The target is a restriction endonuclease type IV Mrr domain-containing protein from Rhodobacterales.

Target sequence: MKNVFLARRIVRLIEGAKINVTTEAASHSAIAALLAAQGMDVRSEVRLSAKSRVDLMVETIAIEVKTGHRRADILRQIKRYSEIDEVSEVILATAIAFPKSIKELGGKKLHIASLSRGWL

Starting nanobody (VHH), numbered sequentially along the chain: DVQLVESGGGLVHPGGSLRLSCAASGRTSSINKMGWFRQAPGKDREFVAAISWIGGRTYYADSVQGRFTISRDNDKNSVYLQMNSLKPEDTAVYYCAASNLLAFSGKDESYDYWGRGTQVTVSS

Every structure and outcome here is a computed prediction, and none comes from a lab measurement.

## Variant 1: G55L

If we introduce G55L, the prediction is much looser binding. The binder's G55, in CDR2, only grazes target T60, and with leucine there the nanobody has no reliable placement on the target. The loop may need glycine's backbone freedom or lack room for a side chain.

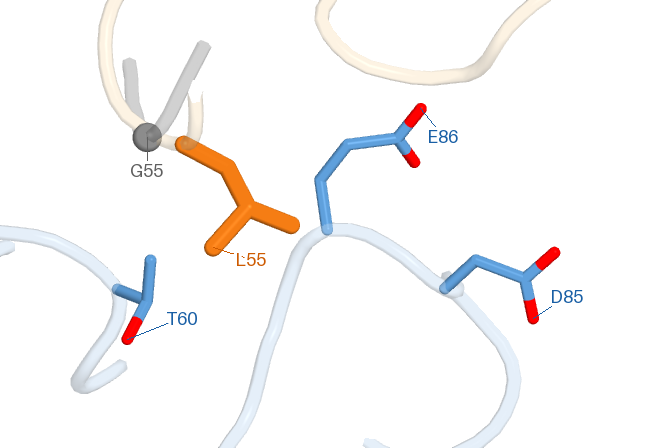
G55L near target T60, D85 and E86, with the old side chain in gray, the new in orange and target residues in blue. In every panel, a dashed line is a polar contact in that particular model; some don't hold up in repeat predictions, and the text doesn't count them.

## Variant 2: L101I

In the presence of L101I, predicted binding to the target appears enhanced. In CDR3, isoleucine lies against target R47 and S49, as leucine did. Elsewhere, the binder's N100 gains a hydrogen bond to target R47 and its S29 backbone gains one to target R43, while its L102 loses a backbone bond with target L48. Isoleucine's β-branching favors an extended backbone, which may suit a loop running beside this target strand. L101I is carried forward.

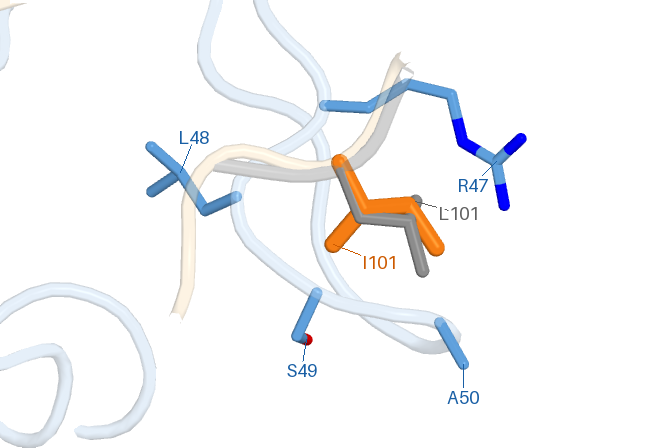
L101I beside target R47, L48, S49 and A50.

## Variant 3: N100E

As a variant of the best design so far, N100E is predicted to be about an equally effective binder. The hydrogen bond from this CDR3 position to target R47 becomes a salt bridge. The charges match, but an exposed ion pair may add little over the bond it replaces. The swap is not kept.

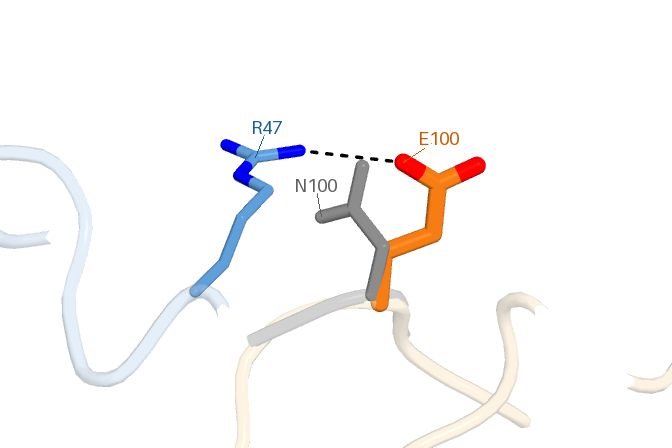
N100E next to target R47.

## Variant 4: I54T

With I54T, modelled binding improves. The binder's I54, in CDR2, rested against target R43, V46, M57 and T60. Threonine instead hydrogen bonds to the backbone of target E59, while binder N100 loses its bond to target R47. A small branched side chain with a hydroxyl seems to suit this partly polar site better than a larger hydrocarbon. I54T joins L101I in the best design so far.

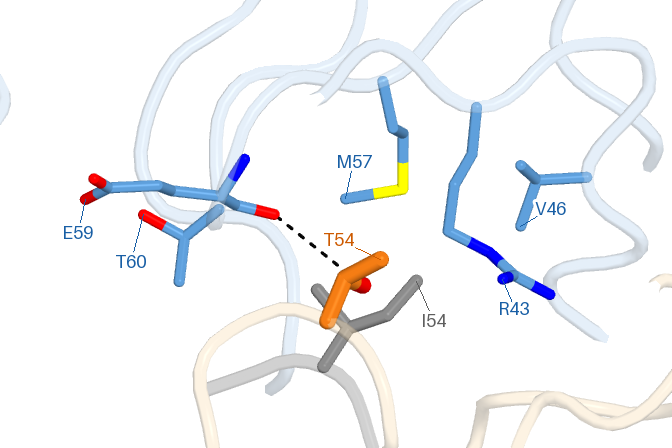
I54T among target R43, V46, M57, E59 and T60.

## Variant 5: T54I/R57K/N100E

If we introduce T54I/R57K/N100E, we can expect looser binding. Binder position 54 regains its old packing but gives up the bond to the target E59 backbone. In CDR2, the binder's R57 hydrogen bonded to the backbone of target D85, a residue that lysine only brushes. Binder E100 turns a faint contact with target R47 into a salt bridge. Undoing I54T plausibly contributes to the decline, though the swaps are not separated here. None is kept.

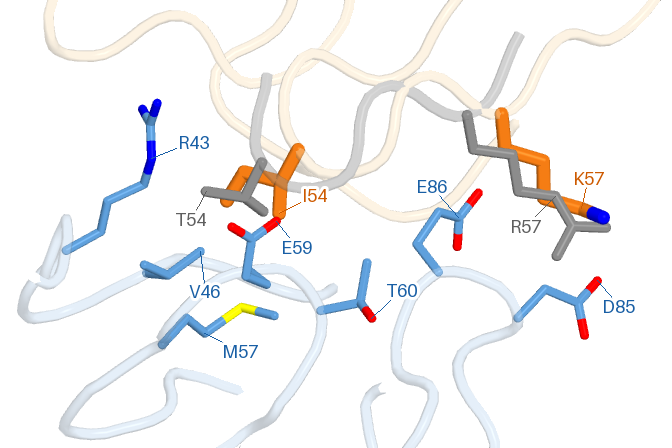
T54I and R57K with target R43, V46, M57, E59, T60, D85 and E86.

## Variant 6: N32E

In the presence of N32E, computed binding appears diminished. The binder's N32, in CDR1, hydrogen bonds to target R43. Glutamate forms a salt bridge there and also contacts target V46. However, the backbones of binder S29 and I31 lose their bonds to R43, and binder T54 loses its bond to target E59. The longer, charged side chain may win its ion pair by disturbing the surrounding network. N32 stays.

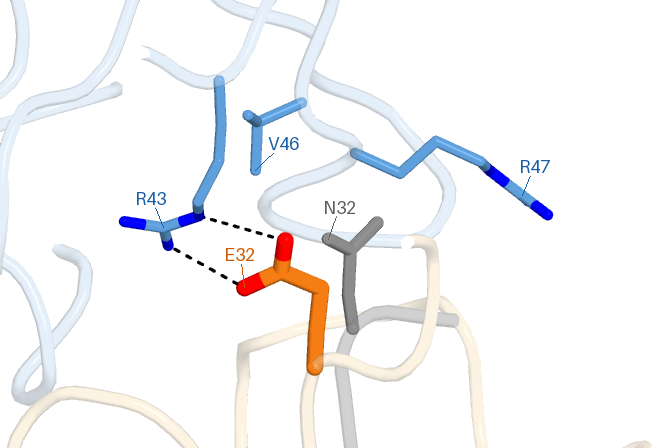
N32E beside target R43, V46 and R47.

## Variant 7: I31R

As a variant of the best design so far, I31R is predicted to be a weaker binder. The backbone of binder I31, in CDR1, hydrogen bonds to target R43, whereas arginine makes only slight contact. Binder S29 also loses its bond to R43, and binder A103 leaves target I84, although binder N74 gains a hydrogen bond to target D41. A positive charge near R43 may unsettle CDR1. I31 stays.

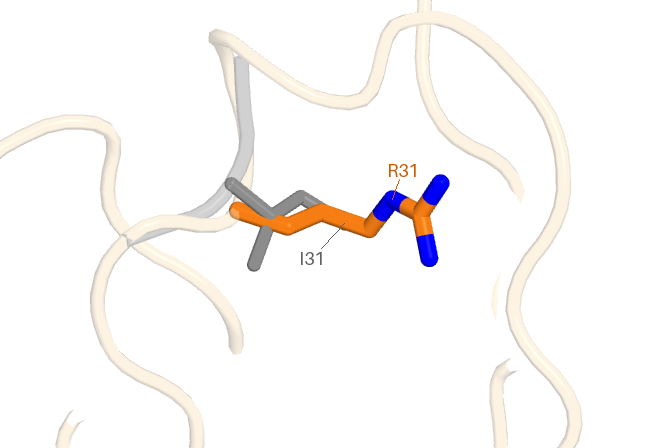
I31R, with no target residue close enough to be drawn.

## Variant 8: Y59L

With Y59L, predicted binding weakens sharply. The binder's Y59, at the end of CDR2, hydrogen bonds to target E86. Leucine is shorter, has no hydroxyl and keeps no consistent contact with the target. Binder F104 now leans against E86, but this does not compensate. The likely lesson is that this carboxylate needs a hydrogen bond donor with tyrosine's reach. Y59 stays.

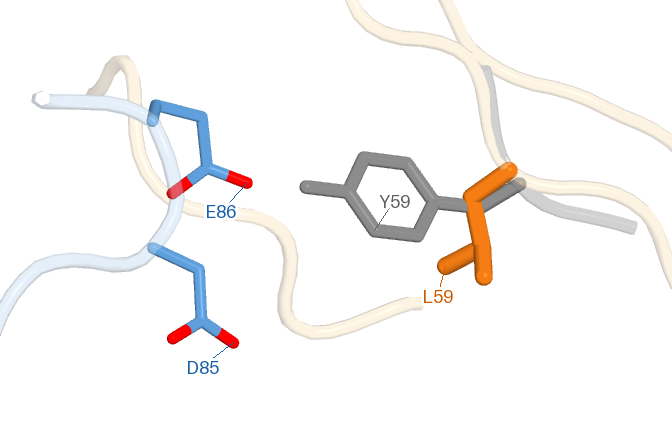
Y59L near target D85 and E86.

## Variant 9: W53L/R57K/N100E

If we introduce W53L/R57K/N100E, the prediction is tighter binding. Binder position 53, in CDR2, only skims target R43 as either tryptophan or leucine. Binder K57 trades arginine's bond to the target D85 backbone for light contact with D85 and E86, and binder E100 forms a salt bridge with target R47. Elsewhere, binder L102 gains contact with target V46, while binder S29 loses its bond to R43 and binder A103 leaves target I84.

The contacts do not clearly explain the gain, and no single swap can take the credit. R57K and N100E also appeared in variant 5, so their effect depends on what accompanies them or can be outweighed by it. All three swaps are carried forward.

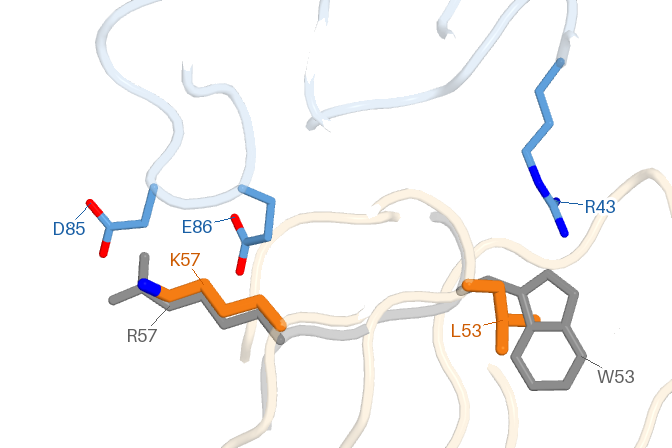
R57K and W53L with target R43, D85 and E86.

## Variant 10: I101D

In the presence of I101D, modelled binding appears diminished. Binder I101 lies against target R47 and S49. Aspartate keeps the S49 contact and forms a salt bridge with R47, and binder L102 recovers its backbone bond with target L48. Despite these additions, the site seems to prefer nonpolar bulk, perhaps because it covers the hydrocarbon stem of R47. I101 stays.

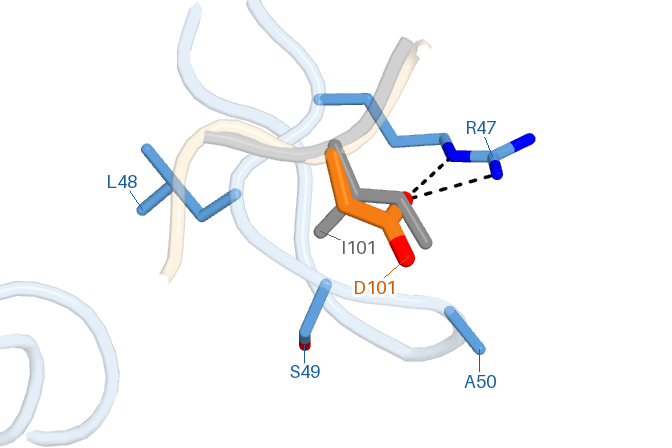
I101D beside target R47, L48, S49 and A50.

## Variant 11: T54Y

As a variant of the best design so far, T54Y is expected to be a weaker binder. Binder T54 sits against target R43 and M57 and bonds to the target E59 backbone. Tyrosine retains only the R43 contact. Binder I31 loses its bond to R43 and binder L102 leaves target V46, though binder A103 regains target I84. The ring is probably too large to place its hydroxyl where threonine's sits. T54 stays.

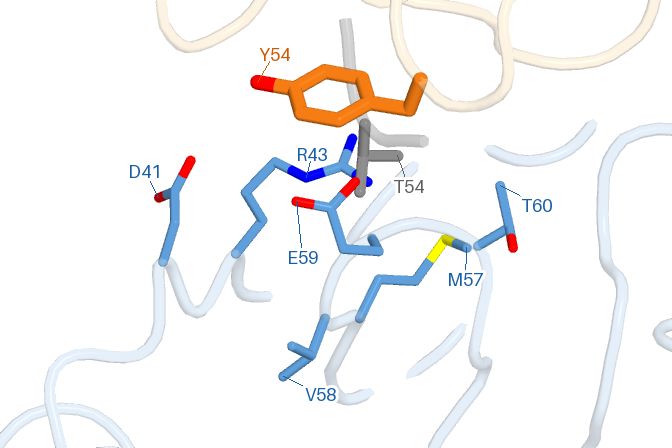
T54Y among target D41, R43, M57, V58, E59 and T60.

## Variant 12: E100D

With E100D, predicted binding holds about steady. The binder's E100 forms a salt bridge with target R47, which the shorter aspartate hardly reaches. Together with variant 3, this suggests that the ion pair contributes little. The best design so far keeps E100.

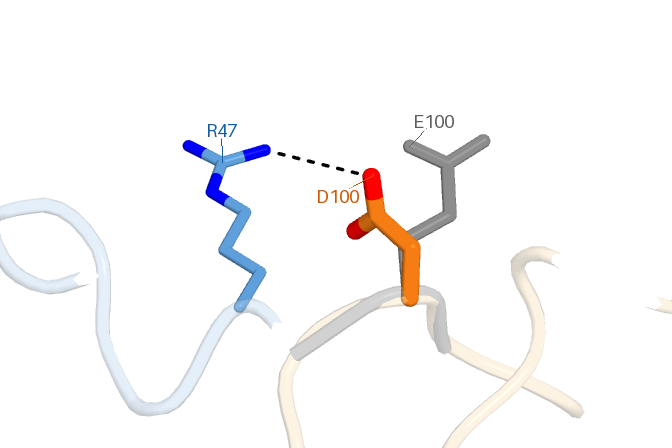
E100D next to target R47.

## Variant 13: T54P/G55V/L102F

If we introduce T54P/G55V/L102F, we can expect much looser binding. Binder P54 loses the bond to target E59 and the contact with target M57, and only grazes target R43. Binder V55 presses against target T60, which glycine scarcely reached. In CDR3, F102 keeps leucine's backbone bond with target R47 and its contacts with target L48, M57 and E86, but loses target V46. Binder D112 gains a salt bridge with R47.

Proline and valine may distort CDR2, in line with variant 1, but the blame cannot be divided among the swaps. None is kept.

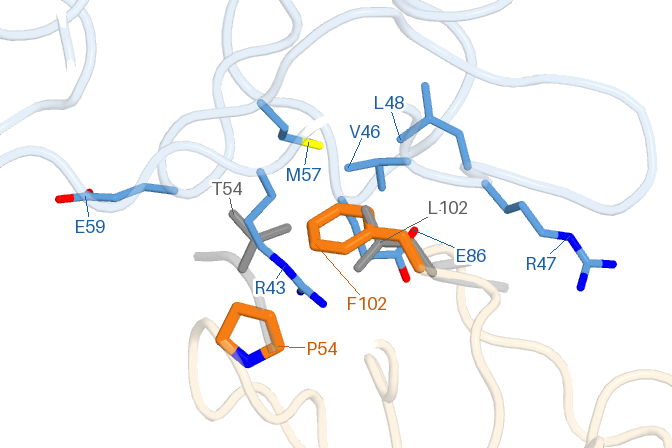
L102F and T54P with target R43, V46, R47, L48, M57, E59 and E86.

## Variant 14: T54K

In the presence of T54K, computed binding appears greatly diminished. Lysine contacts target V46 and M57, but loses threonine's bond to target E59 and brings a positive charge close to target R43. Binder I31 and N32 both lose their bonds to R43, and binder L102 leaves V46, while binder A103 regains target I84. Repulsion from R43 probably disrupts the CDR1 contacts. T54 stays.

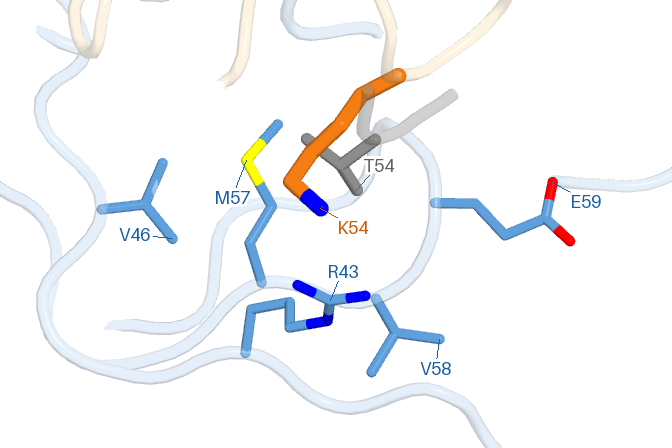
T54K among target R43, V46, M57, V58 and E59.

## Variant 15: L102D

As a variant of the best design so far, L102D is predicted to be a far weaker binder. Binder L102 nestles among target V46, L48, M57 and E86 and pairs its backbone with target R47. With aspartate, no dependable binding arrangement emerges. Burying a carboxylate in a largely hydrophobic patch, beside the acidic E86, is likely to be costly. L102 stays.

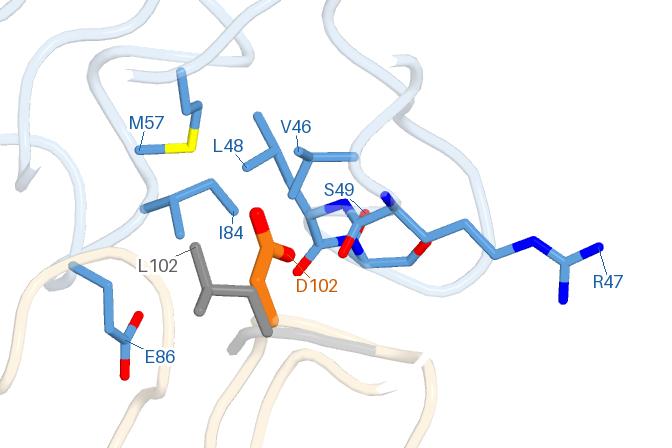
L102D laid onto the earlier design's pose, with target V46, R47, L48, S49, M57, I84 and E86.

## Variant 16: K57H/Y59W/I101K

With K57H/Y59W/I101K, modelled binding weakens sharply. Beforehand, binder K57 lightly contacts target D85 and E86, binder Y59 bonds to E86, and binder I101 rests on target R47 and S49. The variant's placement is too uncertain to assign new contacts. Losing the tyrosine hydroxyl and putting lysine beside R47 are both plausible causes, but neither is isolated. None of the swaps is kept.

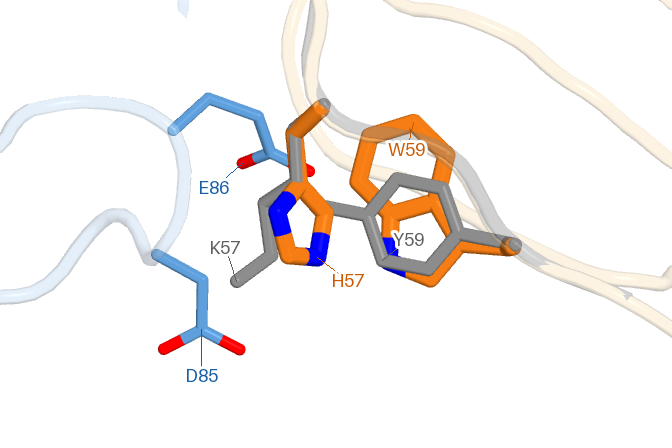
K57H and Y59W laid onto the earlier design's pose, with target D85 and E86.

## Variant 17: I101G

If we introduce I101G, the prediction is much looser binding. Glycine removes the binder side chain that lay against target R47 and S49, and the nanobody no longer docks convincingly. Lost packing and a more flexible CDR3 could both contribute. I101 stays.

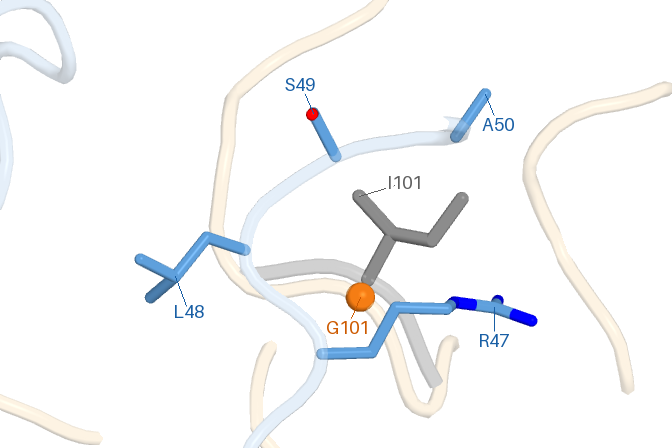
I101G beside target R47, L48, S49 and A50.

## Variant 18: L53W/T54E/L102F

In the presence of L53W/T54E/L102F, predicted binding appears greatly diminished. Binder L53 skimmed target R43, while tryptophan makes no lasting contact. Binder E54 lies against target E59 without threonine's backbone bond, and brings its negative charge near target D41. Binder F102 keeps the backbone bond with target R47 and contacts target L48, M57, T60, E86 and V87, but loses V46. Binder D112 gains a salt bridge with R47. Repulsion at position 54 is a plausible cause, though the other swaps may share the blame. None is kept.

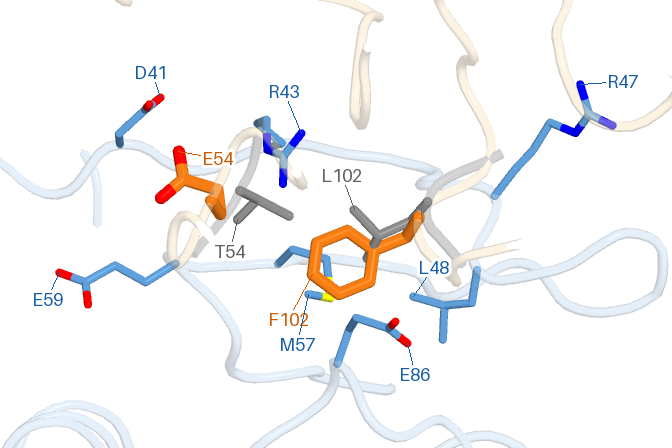
L102F and T54E with target D41, R43, R47, L48, M57, E59 and E86.

## The resulting design

The best design overall is variant 9, which differs from the start by W53L/I54T/R57K/N100E/L101I. It is predicted to bind far better than the starting nanobody, with a confidently modelled interface.

Final sequence: DVQLVESGGGLVHPGGSLRLSCAASGRTSSINKMGWFRQAPGKDREFVAAISLTGGKTYYADSVQGRFTISRDNDKNSVYLQMNSLKPEDTAVYYCAASEILAFSGKDESYDYWGRGTQVTVSS

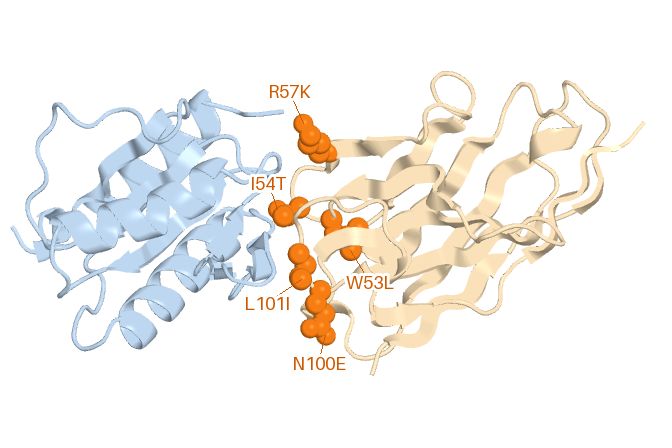
The whole final complex, with the target in pale blue, the binder in pale orange and the side chains that differ from the start as orange spheres.

## What this target wants

The predictions favor a CDR3 that runs along the target's V46 to S49 strand, with the backbones of binder L102 and A103 bonded to target R47 and L48, and that of binder F104 to target E86. Binder position 101 does best with a branched hydrophobic side chain, isoleucine over leucine, and poorly with aspartate or glycine. Position 102 favors leucine against target V46, L48 and M57, and rejects aspartate. Phenylalanine there appears only in combinations, both of which fare badly. Position 100 is more tolerant.

In CDR2, the predictions favor a small, neutral hydrogen bond donor at binder position 54, where threonine reaches the target E59 backbone. They also favor keeping binder G55, and binder Y59 for its bond to target E86. Binder L53 and K57 are supported only as part of a combination. In CDR1, binder I31 and N32 are best left to hydrogen bond with target R43.

The changes to avoid are bulk at binder positions 54 and 55, positive charge near target R43, and probably negative charge near target D41. Salt bridges are a poor guide here, since no single swap that adds one improves predicted binding.